# Designing an antibody Fv against a Georgenia STAS domain-containing protein

The target is a STAS domain-containing protein from Georgenia.

Target sequence (residues unprefixed): MLNFNVRMDDPIGTTRVQVAGMLDVHNATEFSHMVHQVSEAAGTRACYDFTELDVVDSAGWAAVRTFVRDAQEYGGDVRPPANA

Starting Fv (heavy chain H:, light chain L:, each numbered sequentially): VH: QVQLVQSGAEVKKPGSSVKVSCKASGYNLEKYLLHWVRQAPGQGLEWIGWIIHILEMLEYNEKFKGKATITADESTNTAYMELSSLRSEDTAVYYCARLRTKDDGRYWGQGTLVTVSS VL: DIQMTQSPSTLSASVGDRVTITCRSSQSLLYFGDTNRLEWYQQKPGKAPKLLIYKASNLQSGVPARFSGSGSGTEFTLTISSLQPDDFATYYCFQTYSLSYTFGQGTKVEVK

The two are predicted to dock like this:
């Protein structure tokens, strides 16, 4: 199950988007939709924290990699999964 | 158990390059941040950069951009750091490390002394 | 880049002393009002650094209880409540707030 926690730095206005839980083939599309939606809403002032994300399979890793590549193109800040 | 084993000490001439290896056992290296850190003789720790290979992500300290190149090979579970255009001030012990995980485990290689002398 | 400054650079102490080392950052390390992204490492000559404290105040497993970390934002303290012979070493703070990580310059704790 994926959990999205969106928090804003007061008063700087930088959005932290934390995603936690298990990411696999069954919810990779949900993950991609949600982070894209937040990215559109928050613009370049978002920091994506995936350190609590448990990436289980190749579909999950592909979804993270795709978002990371997109974020790198516009200079976004992504903290990769720890995958412990 | 997690272990990082680095290649042996190197003595190099100025202007040459060196490639230090860091072989991981006990875990899949590509799925974690792997850091490189150096320590010149009698000096403090200095962060060089990290890689998380499965995501094709890496980051360098600005000081080391153009000097250090960090890579990994998933098939051998080994990370590498290449230092180019070596100068005497590049003389240091170089460490690879896994510094941040969910399980709070921190693991360091044994260090590799690179000596640059004429 | 986040700059990390430790004080003192060198500290002379005797076994049994209470030792305090400070670390100051050029910006707040309080990550979105949640946790302070600051670690403390111990290093002895010829050895790799050893983690003591993570998230400013959490004691790493296997580290003696005489070590503690405190502080928030831009100022942090490592305390050794009663210095032991094994504690003569160099100590580093390390910020993990930025993905461009930074060590403090180190504090050497040596025998008086």
């Amino acid at each position: 199950m994926l959990n999205f926690n969106v928090r804003m730095d007061d008063p700087i206005g930088t959005t932290r988007v934390q995603v936690a839980g298990m990411l696999d083939v069954h919810n990779a599309t949900e993950f991609s939709h949600m982070v894209h939606q937040v990215s559109e809403a928050a613009g370049t002032r978002a920091c994506y924290d995936f350190t609590e994300l448990d990436v289980v399979d190749s579909a999950g890793w592909a979804a993270v990699r795709t978002f990371v590549r997109d974020a790198q193109e516009y200079g976004g800040d992504v903290r990769p999964p720890a995958n412990a | 158990q997690v272990q990082l084993v680095q290649s042996g000490a190197e003595v190099k001439k100025p202007g040459s390059s060196v490639k230090v290896s860091c072989k991981a056992s006990g875990y899949n290296l590509e799925k974690y941040l792997l850091h490189w850190v150096r320590q010149a003789p009698g000096q403090g720790l200095e962060w060089i950069g990290w890689i998380i290979h499965i995501l094709e992500m890496l980051e360098y300290n600005e000081k080391f951009k153009g000097k250090a190149t960090i890579t990994a090979d998933e098939s051998t579970n080994t990370a590498y750091m290449e230092l180019s255009s070596l100068r005497s001030e590049d003389t240091a012990v170089y460490y690879c490390a896994r510094l941040r995980t969910k399980d709070d485990g921190r693991y360091w290689g044994q260090g590799t002394l690179v000596t640059v002398s004429s | 880049d986040i700059q990390m400054t430790q004080s003192p650079s060198t500290l002379s102490a005797s076994v049994g002393d209470r030792v305090t080392i400070t670390c100051r950052s050029s910006q707040s390390l309080l990550y979105f009002g949640d946790t302070n992204r600051l670690e403390w490492y111990q290093q002895k000559p010829g050895k790799a650094p050893k983690l003591l404290i993570y998230k400013a105040s959490n004691l790493q497993s296997g580290v003696p209880a005489r070590f503690s970390g405190s502080g928030s934002g831009t100022e942090f303290t490592l305390t050794i409540s009663s210095l032991q012979p094994d504690d003569f070493a160099t100590y580093y703070c390390f910020q993990t707030y930025s993905l461009s990580y930074t060590f403090g310059q180190g504090t050497k704790v040596e025998v008086k």

All structures and binding changes here are computed predictions, not measurements.

## Trial 1

H:Arg100, in CDR-H3, only grazes Thr51 and Pro80. Does H:Arg100→Glu improve or worsen predicted binding?

Result: It improves predicted binding and becomes the current lead. The glutamate only brushes Ala82, so the benefit may come from replacing a positive charge near the target's Arg79.

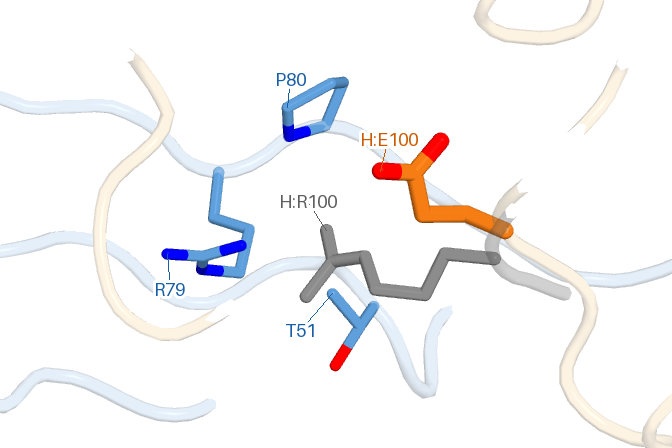
H:Arg100→Glu near Thr51, Arg79 and Pro80, with the old side chain gray, the new one orange and target residues blue. Throughout, dashed lines are the polar contacts of just the one model drawn; the text counts only contacts that most of the models share.

## Trial 2

H:Lys31 packs on Trp61, L:Leu30 has no steady contact, and L:Tyr97 makes a backbone hydrogen bond to Arg79. Do H:Lys31→Glu, L:Leu30→Val and L:Tyr97→Asp together strengthen the modelled hold?

Result: Yes, predicted binding strengthens, and all three join the current lead. The Trp61 contact and backbone bond persist, and L:Val30 grazes Arg16. Salt bridges link H:Glu100 to Arg79 and H:Lys102 to Asp54, while L:Tyr31 hydrogen-bonds to Asp77. Better charge matching may help, but no single mutation can be credited.

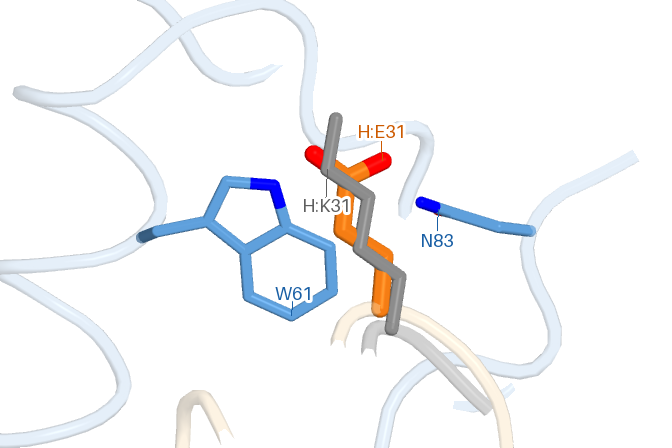
H:Lys31→Glu with Trp61 and Asn83.

## Trial 3

H:Thr101 lightly touches Ala82 and Asn83. Does H:Thr101→Gln disrupt the predicted association?

Result: No, predicted association is about the same, and the current lead stays. Glutamine makes no steady contact, and the H:Lys102 bridge to Asp54 disappears, suggesting that neither interaction matters much.

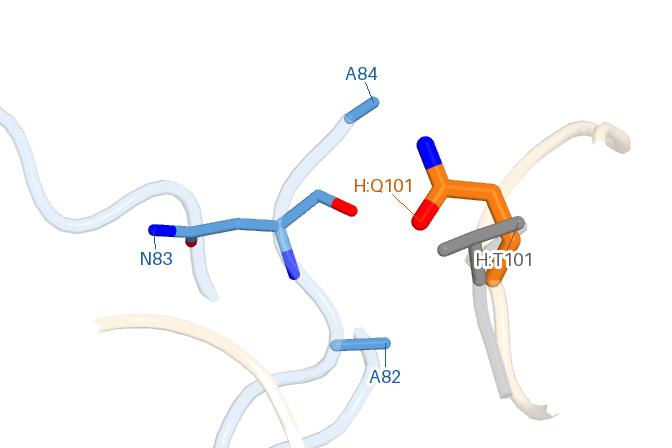
H:Thr101→Gln with Ala82, Asn83 and Ala84.

## Trial 4

H:Glu31 rests on Trp61 and H:Tyr32 on Asn83, while L:Asp97 has a backbone bond to Arg79. Would a variant with H:Glu31→Asp, H:Tyr32→Trp and L:Asp97→Glu bind better or worse than the current lead?

Result: Far worse in the model, so it is dropped. Those contacts survive and the tryptophan adds Ala84, but the H:Glu100 bridge to Arg79 and the L:Tyr31 bond to Asp77 vanish. The changed side-chain sizes may unsettle the fit.

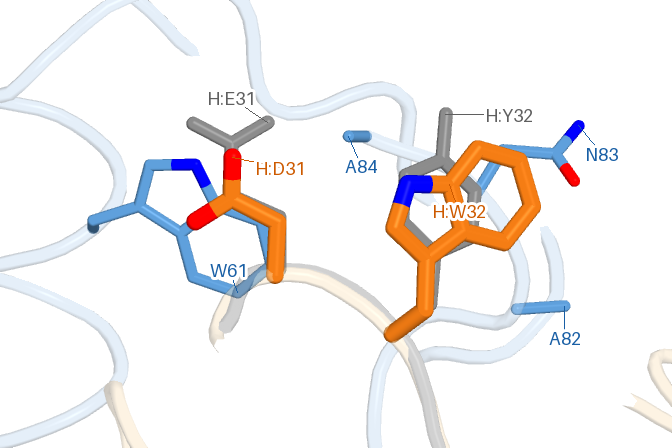
H:Tyr32→Trp and H:Glu31→Asp with Trp61, Asn83 and Ala84.

## Trial 5

L:Tyr31, in CDR-L1, packs on the strand residues Cys47 and Asp77 and hydrogen-bonds to the latter. Should you worry that L:Tyr31→Asp might harm binding?

Result: Yes, binding is predicted to worsen, and the mutation is discarded. Aspartate makes no steady contact, and neighboring L:Phe32 leaves Cys47, Tyr48 and Arg79. A short acid probably cannot replace the ring and may be repelled by Asp77.

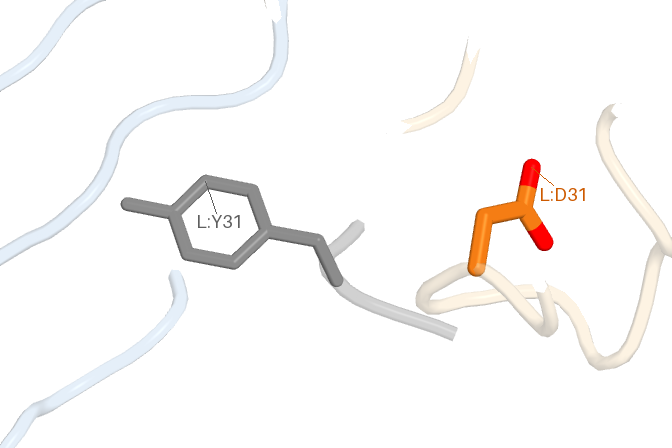
L:Tyr31→Asp, with the old binder laid onto the new pose and no target residue close enough to draw.

## Trial 6

L:Phe32 lies against Cys47, Tyr48, Asp49, Asp77 and Arg79, and L:Asp97 has its backbone bond to Arg79. Are L:Phe32→Met and L:Asp97→Ser bad news for binding?

Result: Yes, predicted binding weakens, and neither is kept. Serine preserves the backbone bond. Methionine reaches Arg16 and retains Cys47 and Asp49 but loses the rest, while L:Tyr31 leaves Asp77. Losing the flat ring, the negative charge or both could explain this.

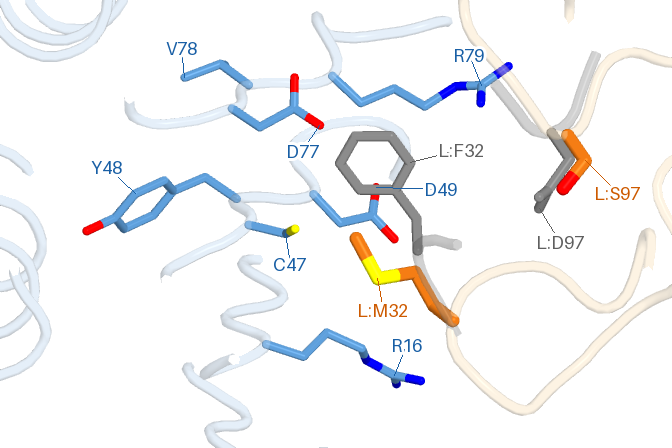
L:Phe32→Met and L:Asp97→Ser with Arg16, Cys47, Asp49, Asp77 and Arg79.

## Trial 7

In CDR-L3, L:Thr96 hydrogen-bonds to Arg79 through the backbone, and L:Tyr101 also bonds to that arginine. Do L:Thr96→Ala and L:Tyr101→Leu improve or worsen predicted binding?

Result: They worsen it in the model and are set aside. Alanine keeps the backbone bond, but leucine has no hydroxyl and loses contact. That missing bond is a plausible cause, though the pair is not separated.

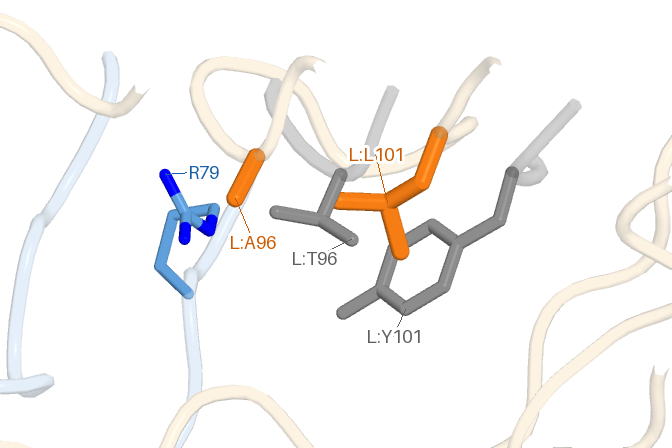
L:Thr96→Ala and L:Tyr101→Leu with Arg79.

## Trial 8

H:Glu31 packs on Trp61, H:Glu100 pairs with Arg79, and L:Gly33 skims Arg7 and Arg16. Do H:Glu31→Val, H:Glu100→Ser and L:Gly33→Tyr strengthen the modelled hold?

Result: No, predicted binding gets weaker, and the current lead stands. Valine keeps Trp61 and tyrosine packs on Asp49 and Arg79, but serine cannot form the salt bridge. The pose shifts and L:Tyr31 loses Cys47 and Asp77. These losses may outweigh the new packing.

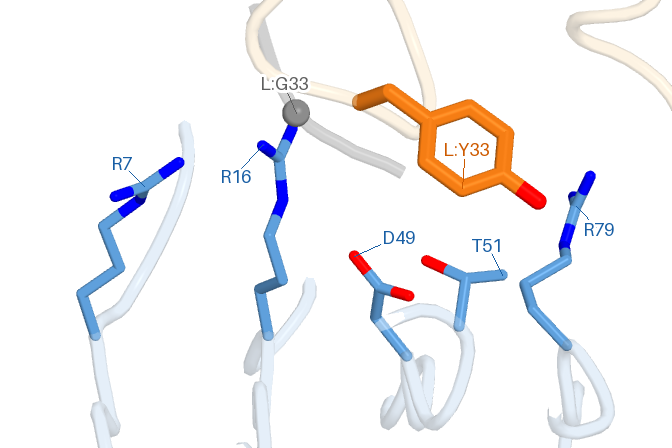
L:Gly33→Tyr with Arg7, Arg16, Asp49 and Arg79.

## Trial 9

L:Asp34 grazes Arg7 and Arg16, while L:Leu99 packs on Arg79. Do L:Asp34→Glu and L:Leu99→Ser disrupt the predicted association?

Result: Yes, predicted association suffers, and both are dropped. Glutamate has no steady contact, serine scarcely reaches Arg79, and L:Tyr31 again loses its partners. Reduced nonpolar packing on the arginine may contribute.

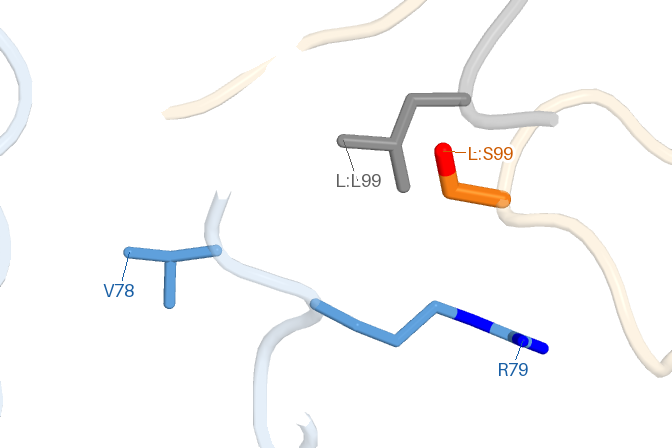
L:Leu99→Ser with Val78 and Arg79.

## Trial 10

L:Ser98 makes only glancing contact with Arg79. Would the L:Ser98→Pro variant bind better or worse than the current lead?

Result: Far worse in the model, so serine stays. Proline packs on Arg79, yet L:Tyr31 loses Cys47 and Asp77. Its rigid backbone may distort CDR-L3 and upset how the light chain sits.

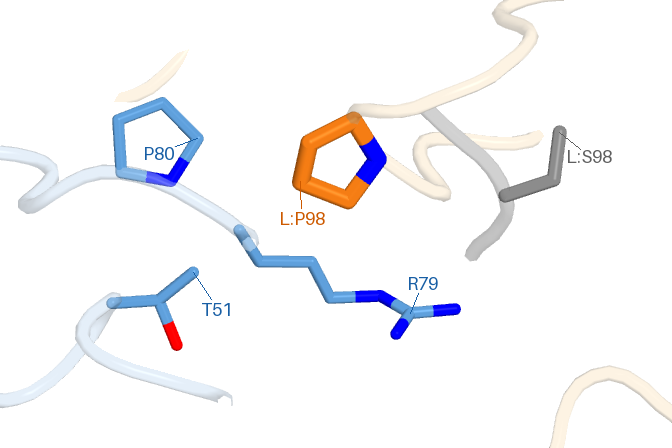
L:Ser98→Pro with Thr51, Arg79 and Pro80, the old binder laid onto the new pose.

## Trial 11

H:Gly105 has no steady target contact. Should you worry that H:Gly105→Leu might harm binding?

Result: No, predicted binding is essentially unchanged, and the mutation is not adopted. Leucine also makes no steady contact, so this position probably lies outside the interface.

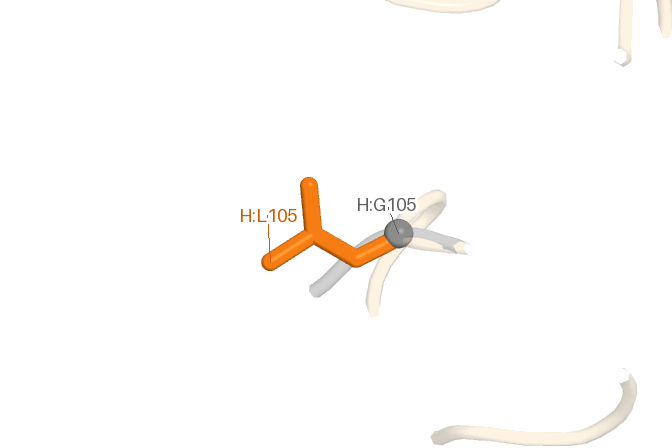
H:Gly105→Leu, with no target residue close enough to draw.

## Trial 12

H:Asp104 just brushes the target's last residue, Ala84. Is H:Asp104→Glu bad news for binding?

Result: It is predicted to be neither good nor bad, and the current lead remains. Glutamate loses that light touch, and the H:Lys102 bridge to Asp54 again proves dispensable in the model.

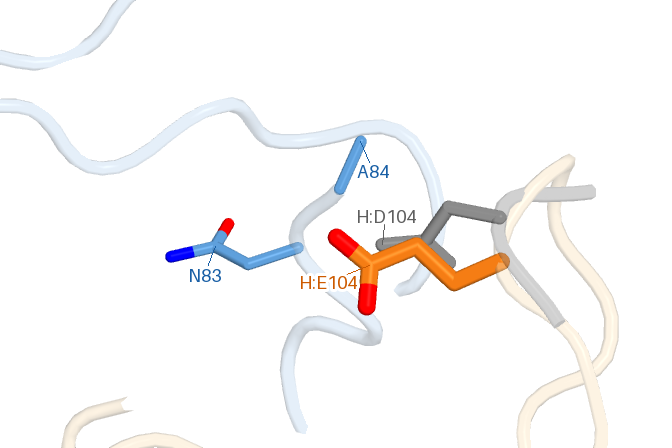
H:Asp104→Glu with Asn83 and Ala84.

## Trial 13

H:Asn28 has no steady contact, and L:Gly33 skims Arg7 and Arg16. Do H:Asn28→Ile and L:Gly33→Phe improve or worsen predicted binding?

Result: They improve predicted binding, and both enter the current lead. Isoleucine makes no steady contact. Phenylalanine spreads over Asn5, Arg7, Arg16, Val17, Gln18 and Asp49, with a backbone bond to Arg7, and L:Asp34 gains one to Asp49. The ring covering these strands is the likelier contributor, although the mutations arrive together.

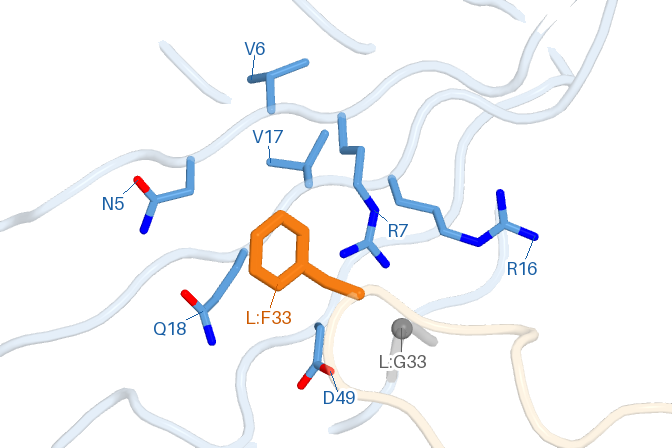
L:Gly33→Phe with Asn5, Arg7, Arg16, Val17, Gln18 and Asp49.

## Trial 14

L:Thr96 makes a backbone hydrogen bond to Arg79. Does L:Thr96→Glu strengthen the modelled hold?

Result: No, predicted binding weakens, and threonine stays. Glutamate keeps that bond but forms no salt bridge, while L:Phe33 and L:Asp34 lose their backbone bonds. The longer, charged side chain may disturb neighboring CDR-L1.

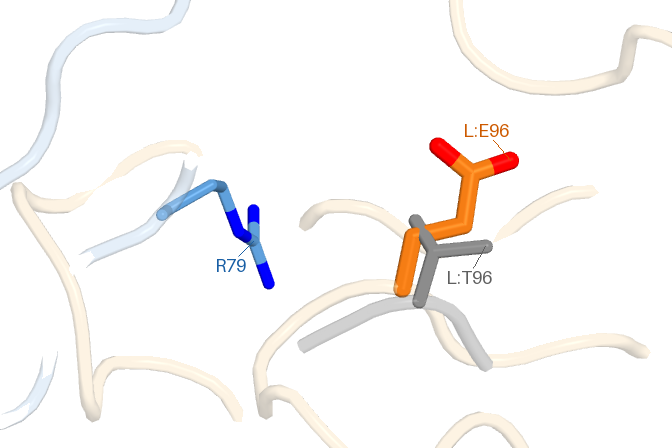
L:Thr96→Glu with Arg79.

## Trial 15

L:Asp34 has a backbone bond to Asp49 but sits near the like-charged Glu52. Does L:Asp34→Asn disrupt the predicted association?

Result: Yes, the predicted loss is large, and aspartate stays. Asparagine removes the possible repulsion but makes no steady contact, and L:Val30 and L:Tyr31 lose backbone bonds to Arg16. Aspartate may help position the loop, though the contacts do not show how.

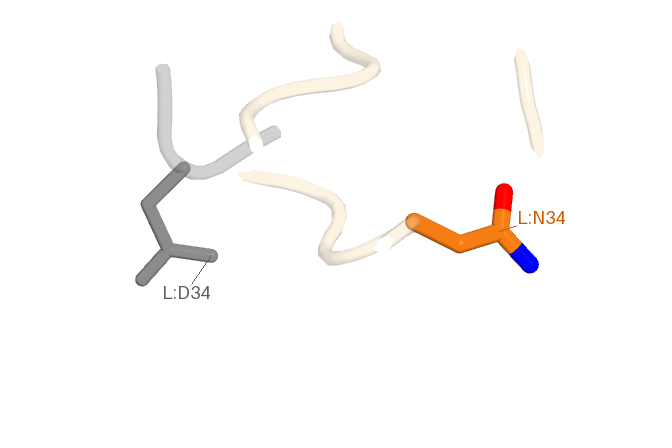
L:Asp34→Asn, with the old binder laid onto the new pose and no target residue close enough to draw.

## Trial 16

H:Glu31 packs on Trp61, and L:Phe33 covers the strands around Arg7 and Arg16. Would a variant with H:Glu31→Arg and L:Phe33→Gly bind better or worse than the current lead?

Result: Far worse in the model, so neither is kept. Arginine still packs on Trp61, but glycine only skims Arg7 and Arg16, and L:Asp34 loses its bond to Asp49. Removing the ring is probably costly, though the charge reversal may contribute.

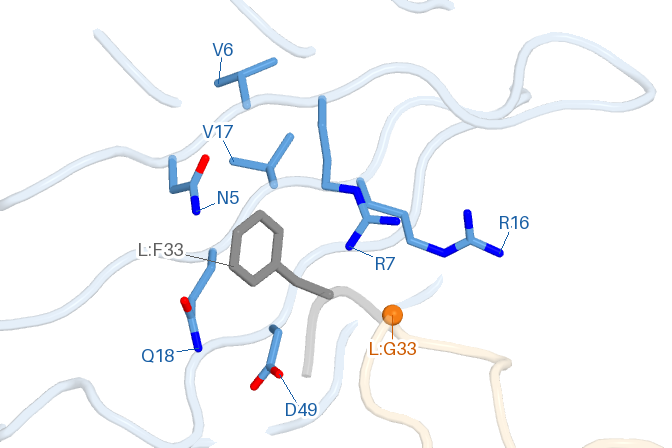
L:Phe33→Gly with Asn5, Arg7, Arg16, Val17, Gln18 and Asp49.

## Trial 17

L:Phe33 packs across the strands and has a backbone bond to Arg7. Should you worry that L:Phe33→Gln might harm binding?

Result: Yes, binding is predicted to worsen greatly, and phenylalanine stays. Glutamine only grazes Asn5, and L:Tyr31 loses Cys47 and its bond to Asp77. This lone mutation isolates the ring's importance: a flexible polar side chain apparently cannot anchor the loop.

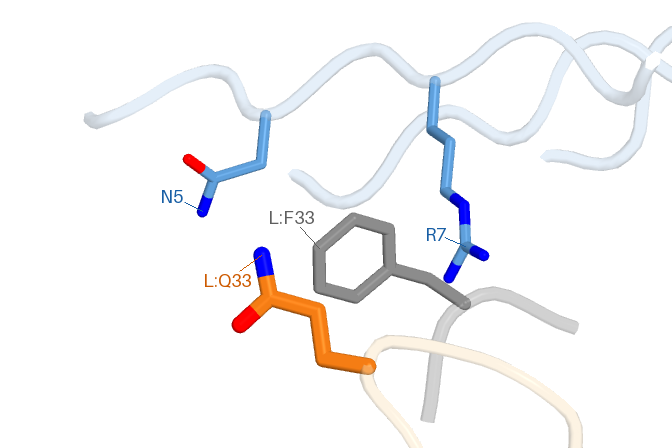
L:Phe33→Gln with Asn5 and Arg7, the old binder laid onto the new pose.

## The final design

The best design is that of trial 13, predicted to bind far better than the start, with a confidently modelled interface. It carries H:Asn28→Ile, H:Lys31→Glu, H:Arg100→Glu, L:Leu30→Val, L:Gly33→Phe and L:Tyr97→Asp.

Final sequence: VH: QVQLVQSGAEVKKPGSSVKVSCKASGYILEEYLLHWVRQAPGQGLEWIGWIIHILEMLEYNEKFKGKATITADESTNTAYMELSSLRSEDTAVYYCARLETKDDGRYWGQGTLVTVSS VL: DIQMTQSPSTLSASVGDRVTITCRSSQSLVYFFDTNRLEWYQQKPGKAPKLLIYKASNLQSGVPARFSGSGSGTEFTLTISSLQPDDFATYYCFQTDSLSYTFGQGTKVEVK

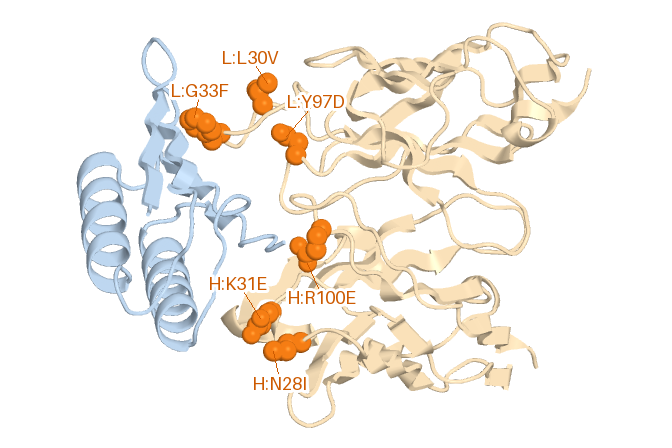
The final complex, with the target pale blue, the binder pale orange and side chains that differ from the start as orange spheres.

## What this target wants

The predictions favor aromatic CDR-L1 residues laid across the target's strands: L:Tyr31 at Cys47 and Asp77, L:Phe32 from Cys47 to Arg79, and L:Phe33 around Arg7 and Arg16. They also favor aspartate at L:34, despite nearby Glu52.

Arg79 is the modelled hub, taking backbone bonds from L:Thr96 and L:Asp97, packing from L:Leu99 and a hydrogen bond from L:Tyr101. Glutamate is preferred to arginine at H:100, although its salt bridge is absent from the final model. Nonpolar CDR-H2 residues cover Trp61, Val64, Val68 and Pro80, but no trial varies them. The substitutions at H:101, H:104 and H:105 make little difference.

The predictions argue against acid or amide replacements for the CDR-L1 rings, asparagine at L:34, glutamate at L:96 and proline at L:98. Above all, they favor keeping CDR-L1 seated, since a new contact elsewhere can accompany a poorer overall fit.